# Mutating a minibinder against the acetylase RimI

The target was ribosomal protein S18 acetylase RimI from Desulfoluna.

Target sequence: MTTHRPIAETDWPRILDIQRECYAQHFRESLEALKSRWAFSPDTCLVAEGPSGIIGYALSHPWRQGHAPALGIPLDEGISPDLLYIHDVAVSKGARGSGAASLLVRALTACAVANGLNRMALTSVQKSAPFWTRHGFTPAAVDDALESYGDDAVYMVSPLPV

Starting binder: SVAEEILSELAGPDYSRIPDGPEELARTLYARAMRRVADSPLSLEERVEAAERVIDIWDRIQEQLARR

The two are predicted to dock like this:
């Protein structure tokens, strides 16, 4: 019933609505910042669709271990990638418990393998670390400051089976 | 048997190390299947689809192992 597909240009109003549902104001990013992740790596940015339309989204891109891109700032070029960095996975409150978040994480795992990457990484916020731990992520060292992510931020990595 | 055929297909010619238990065997096959997908001459879209099938199989195996 719930499926996933690449993000299309027409999805962005709904994606912004879901961001507003899921994140406190200081974590909310401009359309420009979010779209820069999609433009950087369109093949690894997805929506989850249920019977009534889009219920979730995922933004990810190739990156390197130990580096977390600054929150709210458009991505820049010049990184030699060795992992898939998950910028955002969010599911509408009305679709919580539907399995959409897990579906998106599994789809990102497939994207990472297909792109020849052997790890995934993210920076957990808003006490999301338990969700990511259930998906095989564990805390890891990070070179970049996490100031833009707030005090509760944890850089986390998951190995892929390649 | 069907199981032996699957193991032969996924394991390939490298028999240098056989996992000791069914969970380690399943993990090794999962890793080899994913490497085969990543190295395949398929399109990116086809590789993503294949990787998703491997994940589905892995999830089913994990569920069965948990039941004993």
């Amino acid at each position: 019933m719930t499926t996933h597909r690449p993000i299309a240009e027409t999805d962005w109003p709904r994606i912004l609505d879901i961001q507003r549902e899921c994140y406190a104001q200081h974590f909310r990013e401009s359309l420009e910042a979010l779209k820069s992740r999609w433009a950087f790596s369109p093949d690894t940015c997805l929506v989850a669709e249920g019977p009534s339309g889009i219920i979730g989204y995922a933004l990810s891109h190739p990156w390197r271990q130990g580096h977390a891109p600054a929150l709210g700032i458009p991505l820049d070029e010049g990184i030699s990638p060795d992992l898939l960095y998950i910028h955002d996975v969010a599911v509408s409150k009305g679709a919580r418990g539907s399995g959409a978040a897990s579906l998106l994480v599994r789809a990102l795992t497939a994207c990472a393998v297909a792109n020849g990457l052997n790890r995934m990484a993210l920076t957990s916020v808003q006490k999301s670390a338990p969700f990511w731990t259930r998906h095989g992520f564990t805390p890891a060292a990070v070179d970049d400051a996490l100031e833009s992510y707030g005090d509760d931020a944890v850089y986390m990595v998951s190995p892929l089976p390649v | 048997s069907v199981a032996e055929e699957i193991l032969s297909e996924l394991a390939g010619p490298d028999y240098s190390r056989i996992p000791d238990g069914p969970e380690e065997l399943a993990r090794t096959l999962y890793a080899r299947a994913m490497r085969r997908v990543a190295d395949s001459p398929l399109s990116l879209e086809e590789r993503v689809e294949a990787a998703e099938r491997v994940i589905d199989i892995w999830d089913r195996i994990q569920e069965q192992l948990a039941r004993r």

All structures and effects on binding described here are a model's predictions, not measurements.

## Ala31 to Ser and Val48 to Asp

In the starting binder, the first baseline, Ala31 rested against the target's Pro161, and Val48 against its Cys111 and Ala114. With serine and aspartate there, the variant ranked far worse and could not be placed reliably. Burying a charge against nonpolar residues was probably costly, though the serine may have contributed.

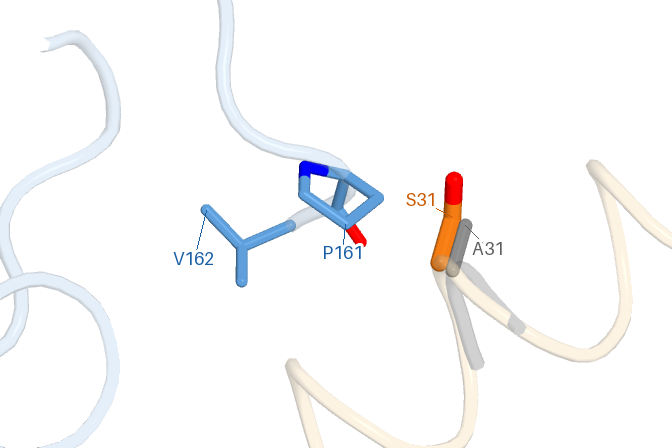
Ala31 to Ser overlaid on the earlier pose near target Pro161 and Val162, with the old side chain gray, the new orange and target residues blue. These views use one predicted model apiece and draw its polar contacts as dashes; the description keeps to bonds found in a majority of the models.

## Leu44 to Ile and Glu52 to Lys

Both binder positions lay in helix 3: Leu44 touched target Asp43 and Ala114, while Glu52 hydrogen-bonded to His4 and touched Ala110. The modelled interaction got weaker. Ile44 only grazed Ala114 and Asn115, and Lys52 kept the hydrogen bond but left Ala110. Those losses apparently outweighed new contacts from binder Val37 and Ala38.

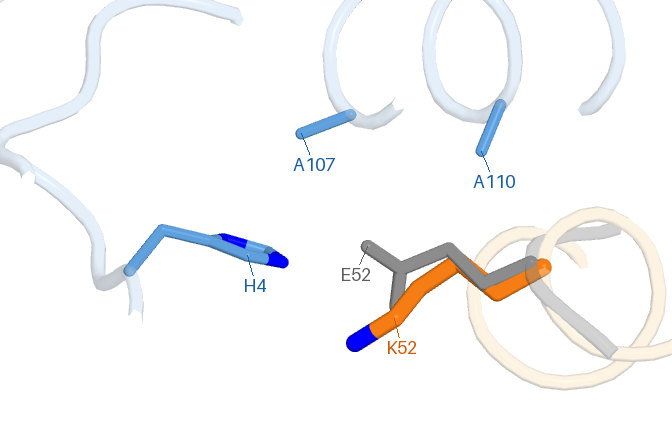
Glu52 to Lys, with target His4, Ala107 and Ala110.

## Ala31 to Ile and Arg35 to Ile

Two isoleucines entered binder helix 2, where Ala31 met target Pro161 and Arg35 brushed Val162. The pair was predicted to destabilize the complex greatly, leaving its arrangement uncertain. Isoleucine may have crowded Pro161, and its branching suits helices less well than either original residue.

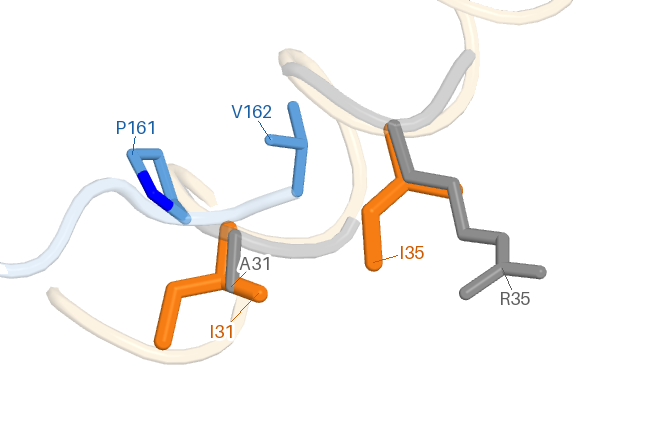
Ala31 to Ile and Arg35 to Ile, with target Pro161 and Val162.

## Glu52 to Leu and Trp58 to Tyr

Leucine replaced the binder glutamate that contacted target His4 and Ala110, and tyrosine replaced a tryptophan with no lasting target contact. This variant ranked better and became the baseline. Leu52 gave up the hydrogen bond but stayed against Ala110, whose methyl group plausibly prefers a nonpolar neighbor. Tyr58 remained off the interface, but a contribution from it could not be excluded.

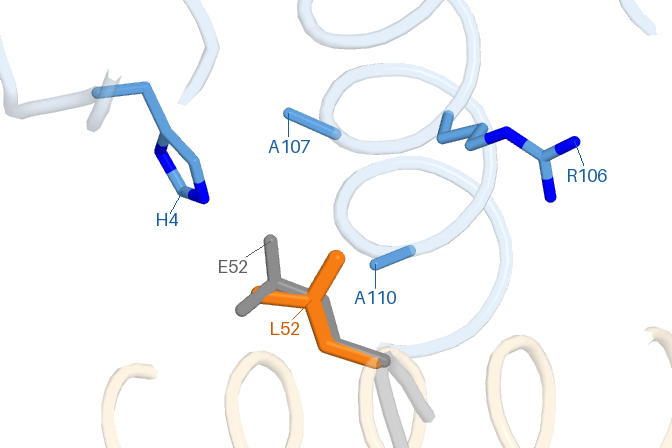
Glu52 to Leu, with target His4, Arg106, Ala107 and Ala110.

## Val2 to Glu and Leu44 to Glu

Glutamate replaced both binder Val2, away from the interface in helix 1, and Leu44, against target Asp43 and Ala114. The modelled interaction became much weaker, and no dependable placement emerged. Glu44 was the likelier cause, since it exchanged a hydrophobic contact for a negative charge beside Asp43.

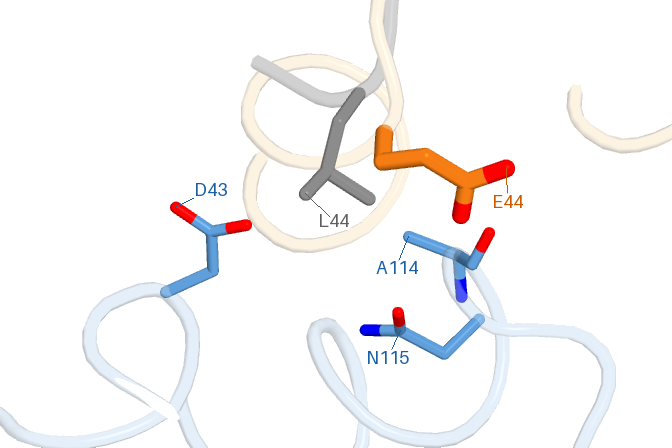
Leu44 to Glu overlaid on the earlier pose, with target Asp43, Ala114 and Asn115.

## Tyr15 to Trp

Tyr15, in a binder loop, had no consistent partner on the target. Tryptophan there was predicted to stabilize the complex and joined the baseline. It also stayed clear of the target, so contacts did not explain the gain. The larger ring may have steadied the binder's own fold.

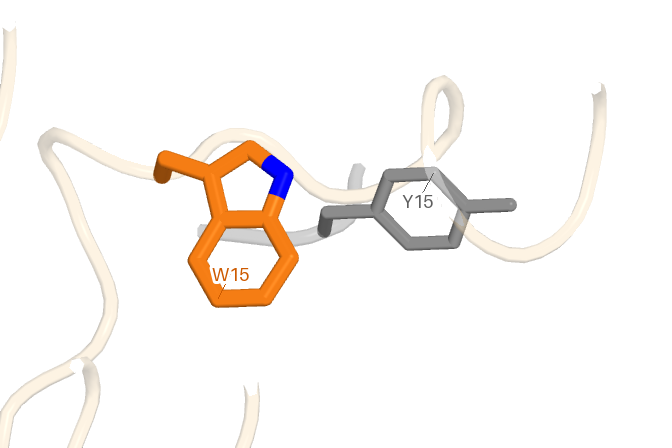
Tyr15 to Trp, with the old binder overlaid on the new pose and no target residue close enough to draw.

## Leu44 to Pro and Tyr58 to Trp

Proline replaced binder Leu44, the partner of target Asp43 and Ala114, while position 58, off the interface, reverted to tryptophan. The variant ranked worse. Pro44 only skimmed Ala114, and binder Val48 lost that residue too. Proline probably lacked leucine's reach, although the reversion may also have mattered.

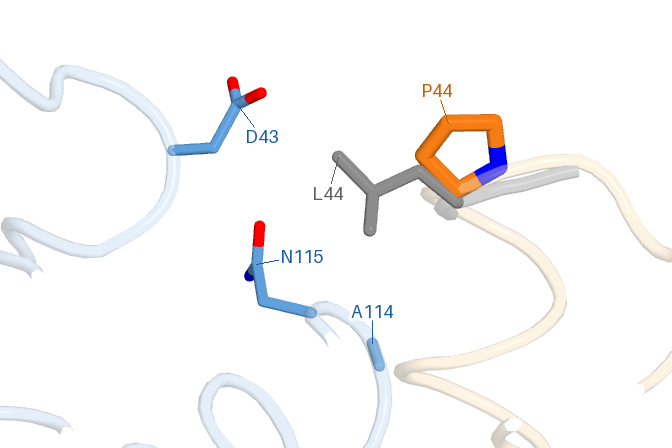
Leu44 to Pro, with target Asp43, Ala114 and Asn115.

## Arg35 to Leu and Leu44 to Gln

Binder Arg35, lightly touching target Pro161 and Val162, became leucine, and Leu44, against Asp43 and Ala114, became glutamine. A large destabilization was predicted, with no trustworthy binding geometry. Glutamine is neutral, so polarity alone might be unwelcome at position 44, but losing Arg35 was also a possible cause.

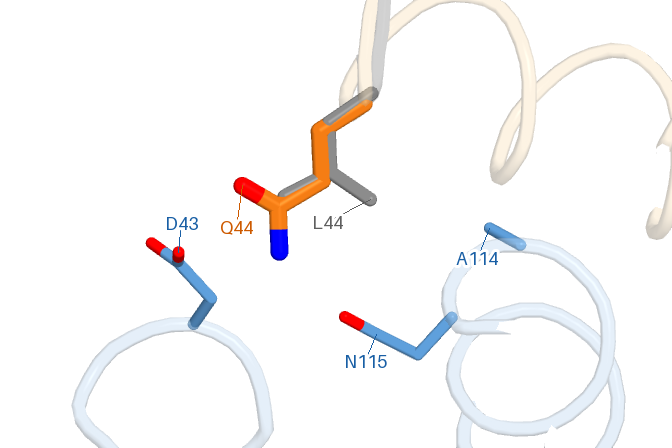
Leu44 to Gln overlaid on the earlier pose, with target Asp43, Ala114 and Asn115.

## Ala31 to Glu and Met34 to Phe

These mutations altered two binder residues that met target Pro161, with Met34 also covering Val113. Together they ranked far worse. Glu31 left Pro161 and only brushed Leu160. Phe34 kept methionine's partners and added Leu160, but binder Ala38 lost Val113. The charge or the rigid ring may have displaced helix 2.

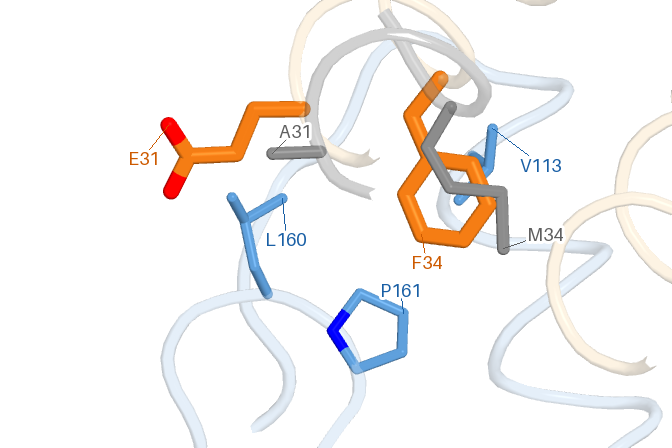
Met34 to Phe and Ala31 to Glu, with target Val113, Leu160 and Pro161.

## Leu25 to Glu

Leu25 sat in binder helix 2, off the interface. With glutamate in its place, the modelled interaction got weaker. Glu25 made no lasting target contact either, so any explanation is indirect, perhaps a loss of hydrophobic packing within the binder.

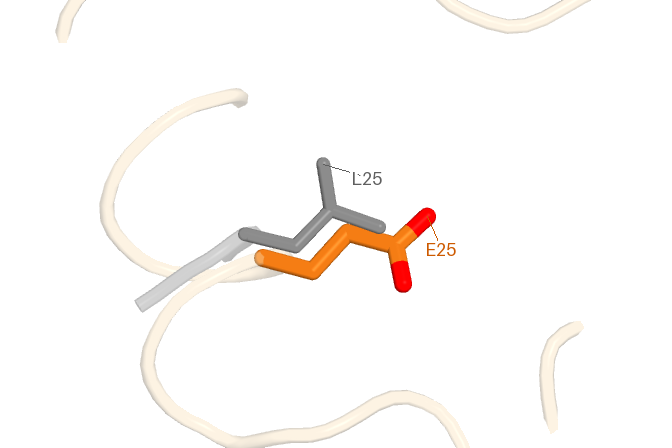
Leu25 to Glu, with no target residue close enough to draw.

## Ala38 to Trp

The binder's small Ala38 lay against target Val113. Enlarging it to tryptophan was predicted to destabilize the complex. The ring reached Gly116, Leu117, Asn118 and Val162, and binder Leu44 gained Asn115, but positions 38 and 51 both lost Val113. A close fit around that valine seemed to matter more than extra contacts nearby.

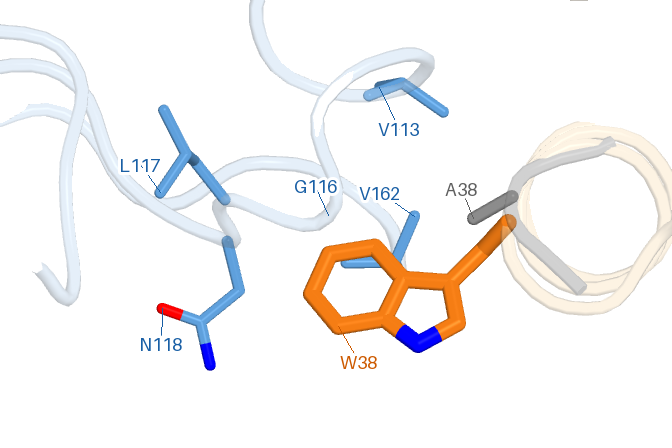
Ala38 to Trp, with target Val113, Gly116, Leu117, Asn118 and Val162.

## Tyr30 to His and Leu52 to Met

Binder Tyr30 leaned on target Pro161, and Leu52 on Ala110. With histidine and methionine, the ranking was essentially unchanged, and the baseline stayed. His30 kept Pro161, and Met52 spanned Ala107 and Ala110. Elsewhere, binder Asp56 gained a salt bridge to Arg106 while Val37 lost Val113. Keeping a ring and a nonpolar chain probably preserved the fit.

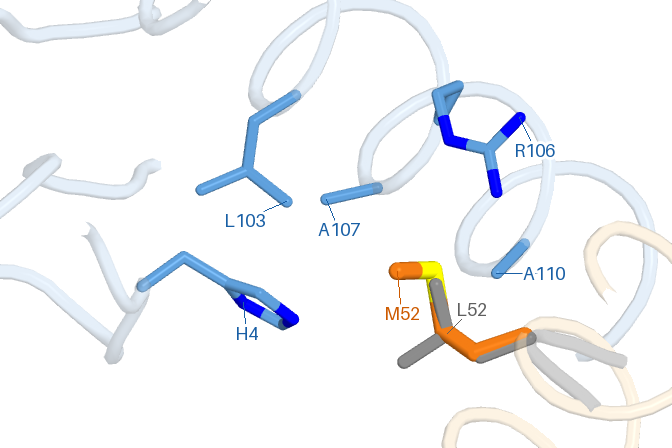
Leu52 to Met, with target His4, Leu103, Arg106, Ala107 and Ala110.

## Leu44 to Glu and Asp59 to Glu

Glutamate again replaced binder Leu44, against target Asp43 and Ala114, this time along with Asp59, which grazed Arg106. The variant ranked far worse, and its position on the target was unresolved. As the mutation at 59 was conservative and both Glu44 variants fared alike, suspicion fell on Glu44.

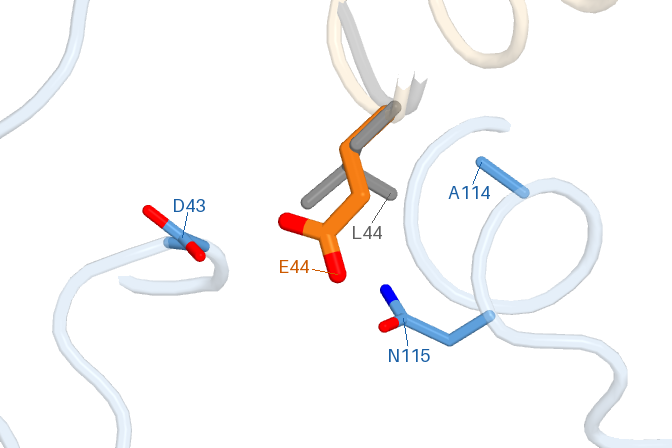
Leu44 to Glu overlaid on the earlier pose, with target Asp43, Ala114 and Asn115.

## Glu45 to Arg

This mutation reversed a charge in binder helix 3, at a residue with no regular target partner. The modelled interaction held about level, and the baseline kept glutamate. Arg45 did not engage the target either, suggesting that charge mattered little here.

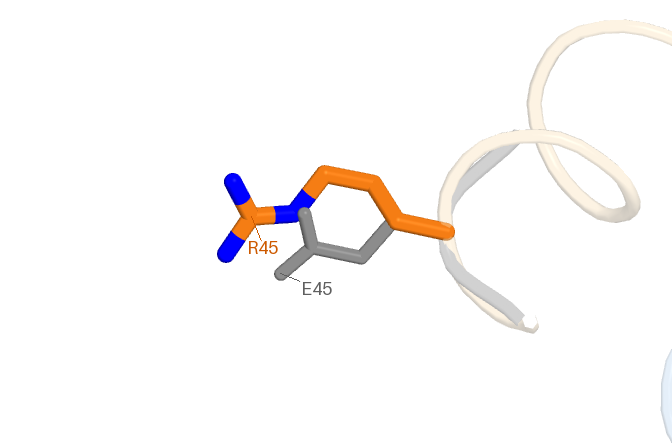
Glu45 to Arg, with no target residue close enough to draw.

## Arg47 to Pro

Binder Arg47 lay against target Ala114 and hydrogen-bonded to its backbone. Proline was predicted to destabilize the complex severely, and the model found no convincing arrangement. Proline cannot donate that hydrogen bond and probably also distorted helix 3.

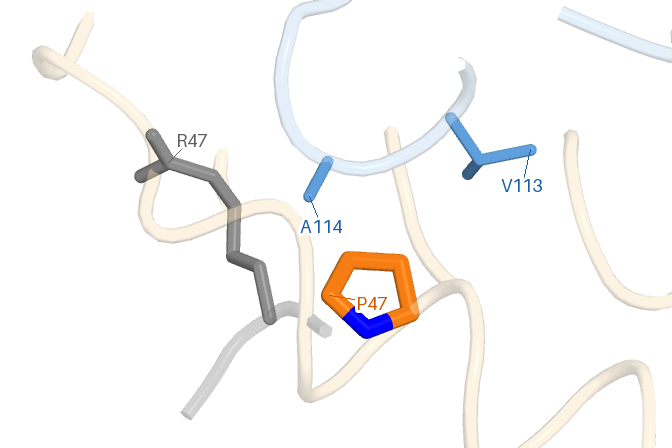
Arg47 to Pro overlaid on the earlier pose, with target Val113 and Ala114.

## Ile55 to Asp

Binder Ile55 nestled against target Arg106 and Thr109. Aspartate there made the modelled interaction much weaker. Asp55 formed a salt bridge with Arg106 but lost isoleucine's packing. An ion pair, which must compete with water, apparently could not replace that hydrophobic contact.

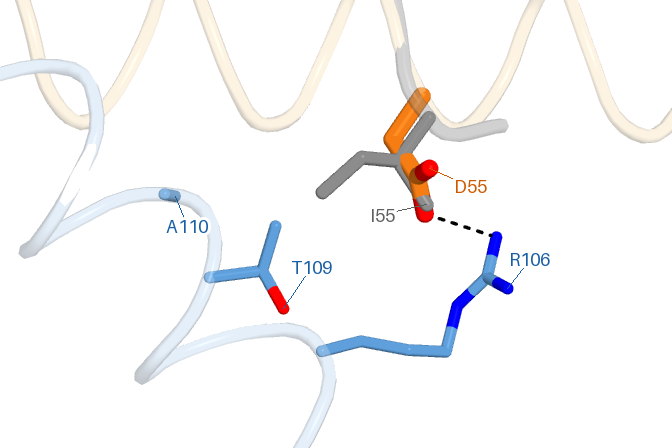
Ile55 to Asp, with target Arg106, Thr109 and Ala110.

## Leu29 to Ala and Val54 to Leu

Neither Leu29 in binder helix 2 nor Val54 in helix 3 consistently touched the target. With alanine and leucine, the variant ranked better, and both mutations entered the baseline. They stayed off the interface, but binder Ala31 gained target Val162 and Asp56 formed a salt bridge with Arg106, while Val37 lost Val113. Internal repacking may have adjusted how the helices met the target.

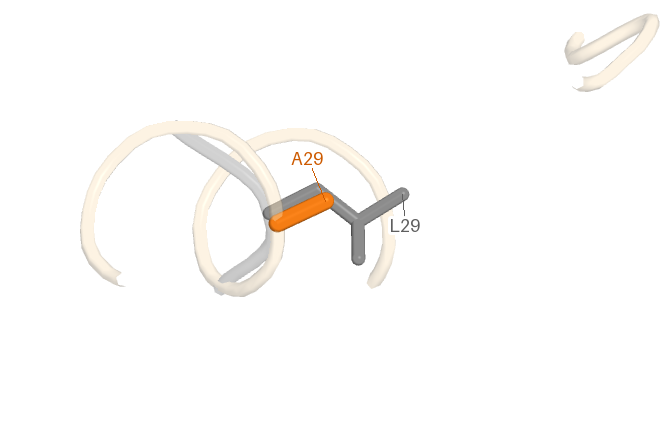
Leu29 to Ala, with no target residue close enough to draw.

## Val48 to Tyr and Leu52 to Trp

Aromatic rings replaced binder Val48, against target Ala114, and Leu52, against Ala110. The pair ranked far worse. Tyr48 hydrogen-bonded to His4 and met Ala110 and Cys111, while Trp52 touched His4, Arg106, Ala107 and Ala110. Binder Ile55 gained Ala110, but position 48 left Ala114 and Ala31 lost Val162. The added bulk may have shifted the binder out of its close fit.

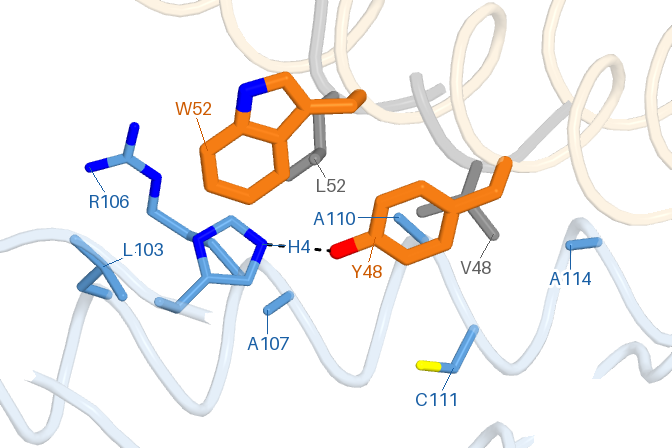
Leu52 to Trp and Val48 to Tyr, with target residues including His4, Arg106, Ala110 and Ala114.

## Val48 to Phe and Ala51 to Ile

Both mutations enlarged binder residues facing a target helix: Val48 at Ala114, and Ala51 at Ala110 and Val113. The modelled interaction weakened. Phe48 left Ala114 for His4, Ala107, Ala110 and Cys111, while Ile51 added Ala114 and binder Arg35 gained Val162. Again, larger side chains may have hindered a close approach between helices.

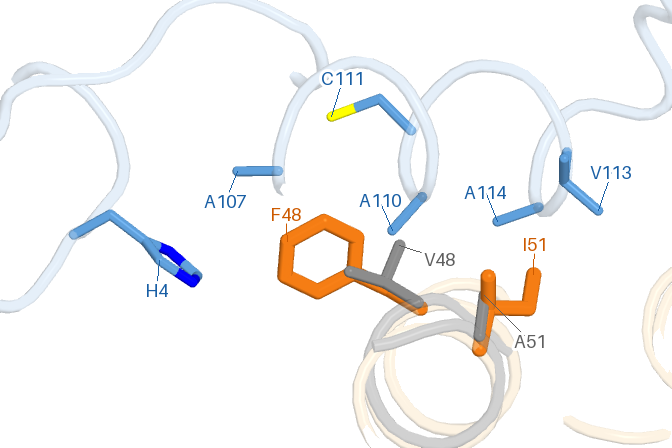
Val48 to Phe and Ala51 to Ile, with target residues including His4, Ala110, Val113 and Ala114.

## What the predictions favor against RimI

The best design carried Tyr15 to Trp, Leu29 to Ala, Glu52 to Leu, Val54 to Leu and Trp58 to Tyr. It ranked far better than the start, and its interface was predicted with confidence.

Final binder: SVAEEILSELAGPDWSRIPDGPEELARTAYARAMRRVADSPLSLEERVEAALRLIDIYDRIQEQLARR

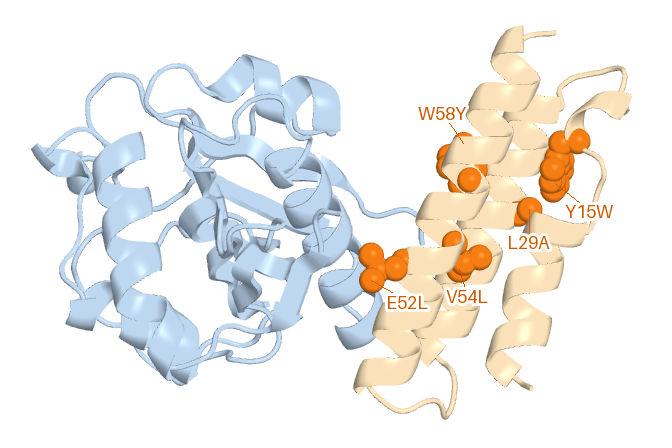
The final complex, with the target pale blue, the binder pale orange and side chains that differ from the start as orange spheres.

The predictions favor a close, mostly nonpolar fit along the target helix from Arg106 to Ala114. On the binder, that means leucine at 44, valine at 48, alanine at 38 and 51, leucine or perhaps methionine at 52, and isoleucine at 55. Beside this, a ring at 30, alanine at 31 and methionine at 34 cover target Pro161, Val162 and Val113.

Polar contacts complete the modelled interface: binder Arg35 and Arg47 hydrogen-bond to the backbones of target Val162 and Ala114, respectively, while Asp56 and Asp59 form salt bridges with Arg106. Positions off the interface deserve attention too, since four of the five retained mutations lay there.

The predictions disfavor polar or charged side chains at binder positions 31, 44, 48 and 55, proline at 44 or 47, and added bulk at 31, 38, 48 and 51. The evidence is firmest for positions 38, 47 and 55, which were mutated alone.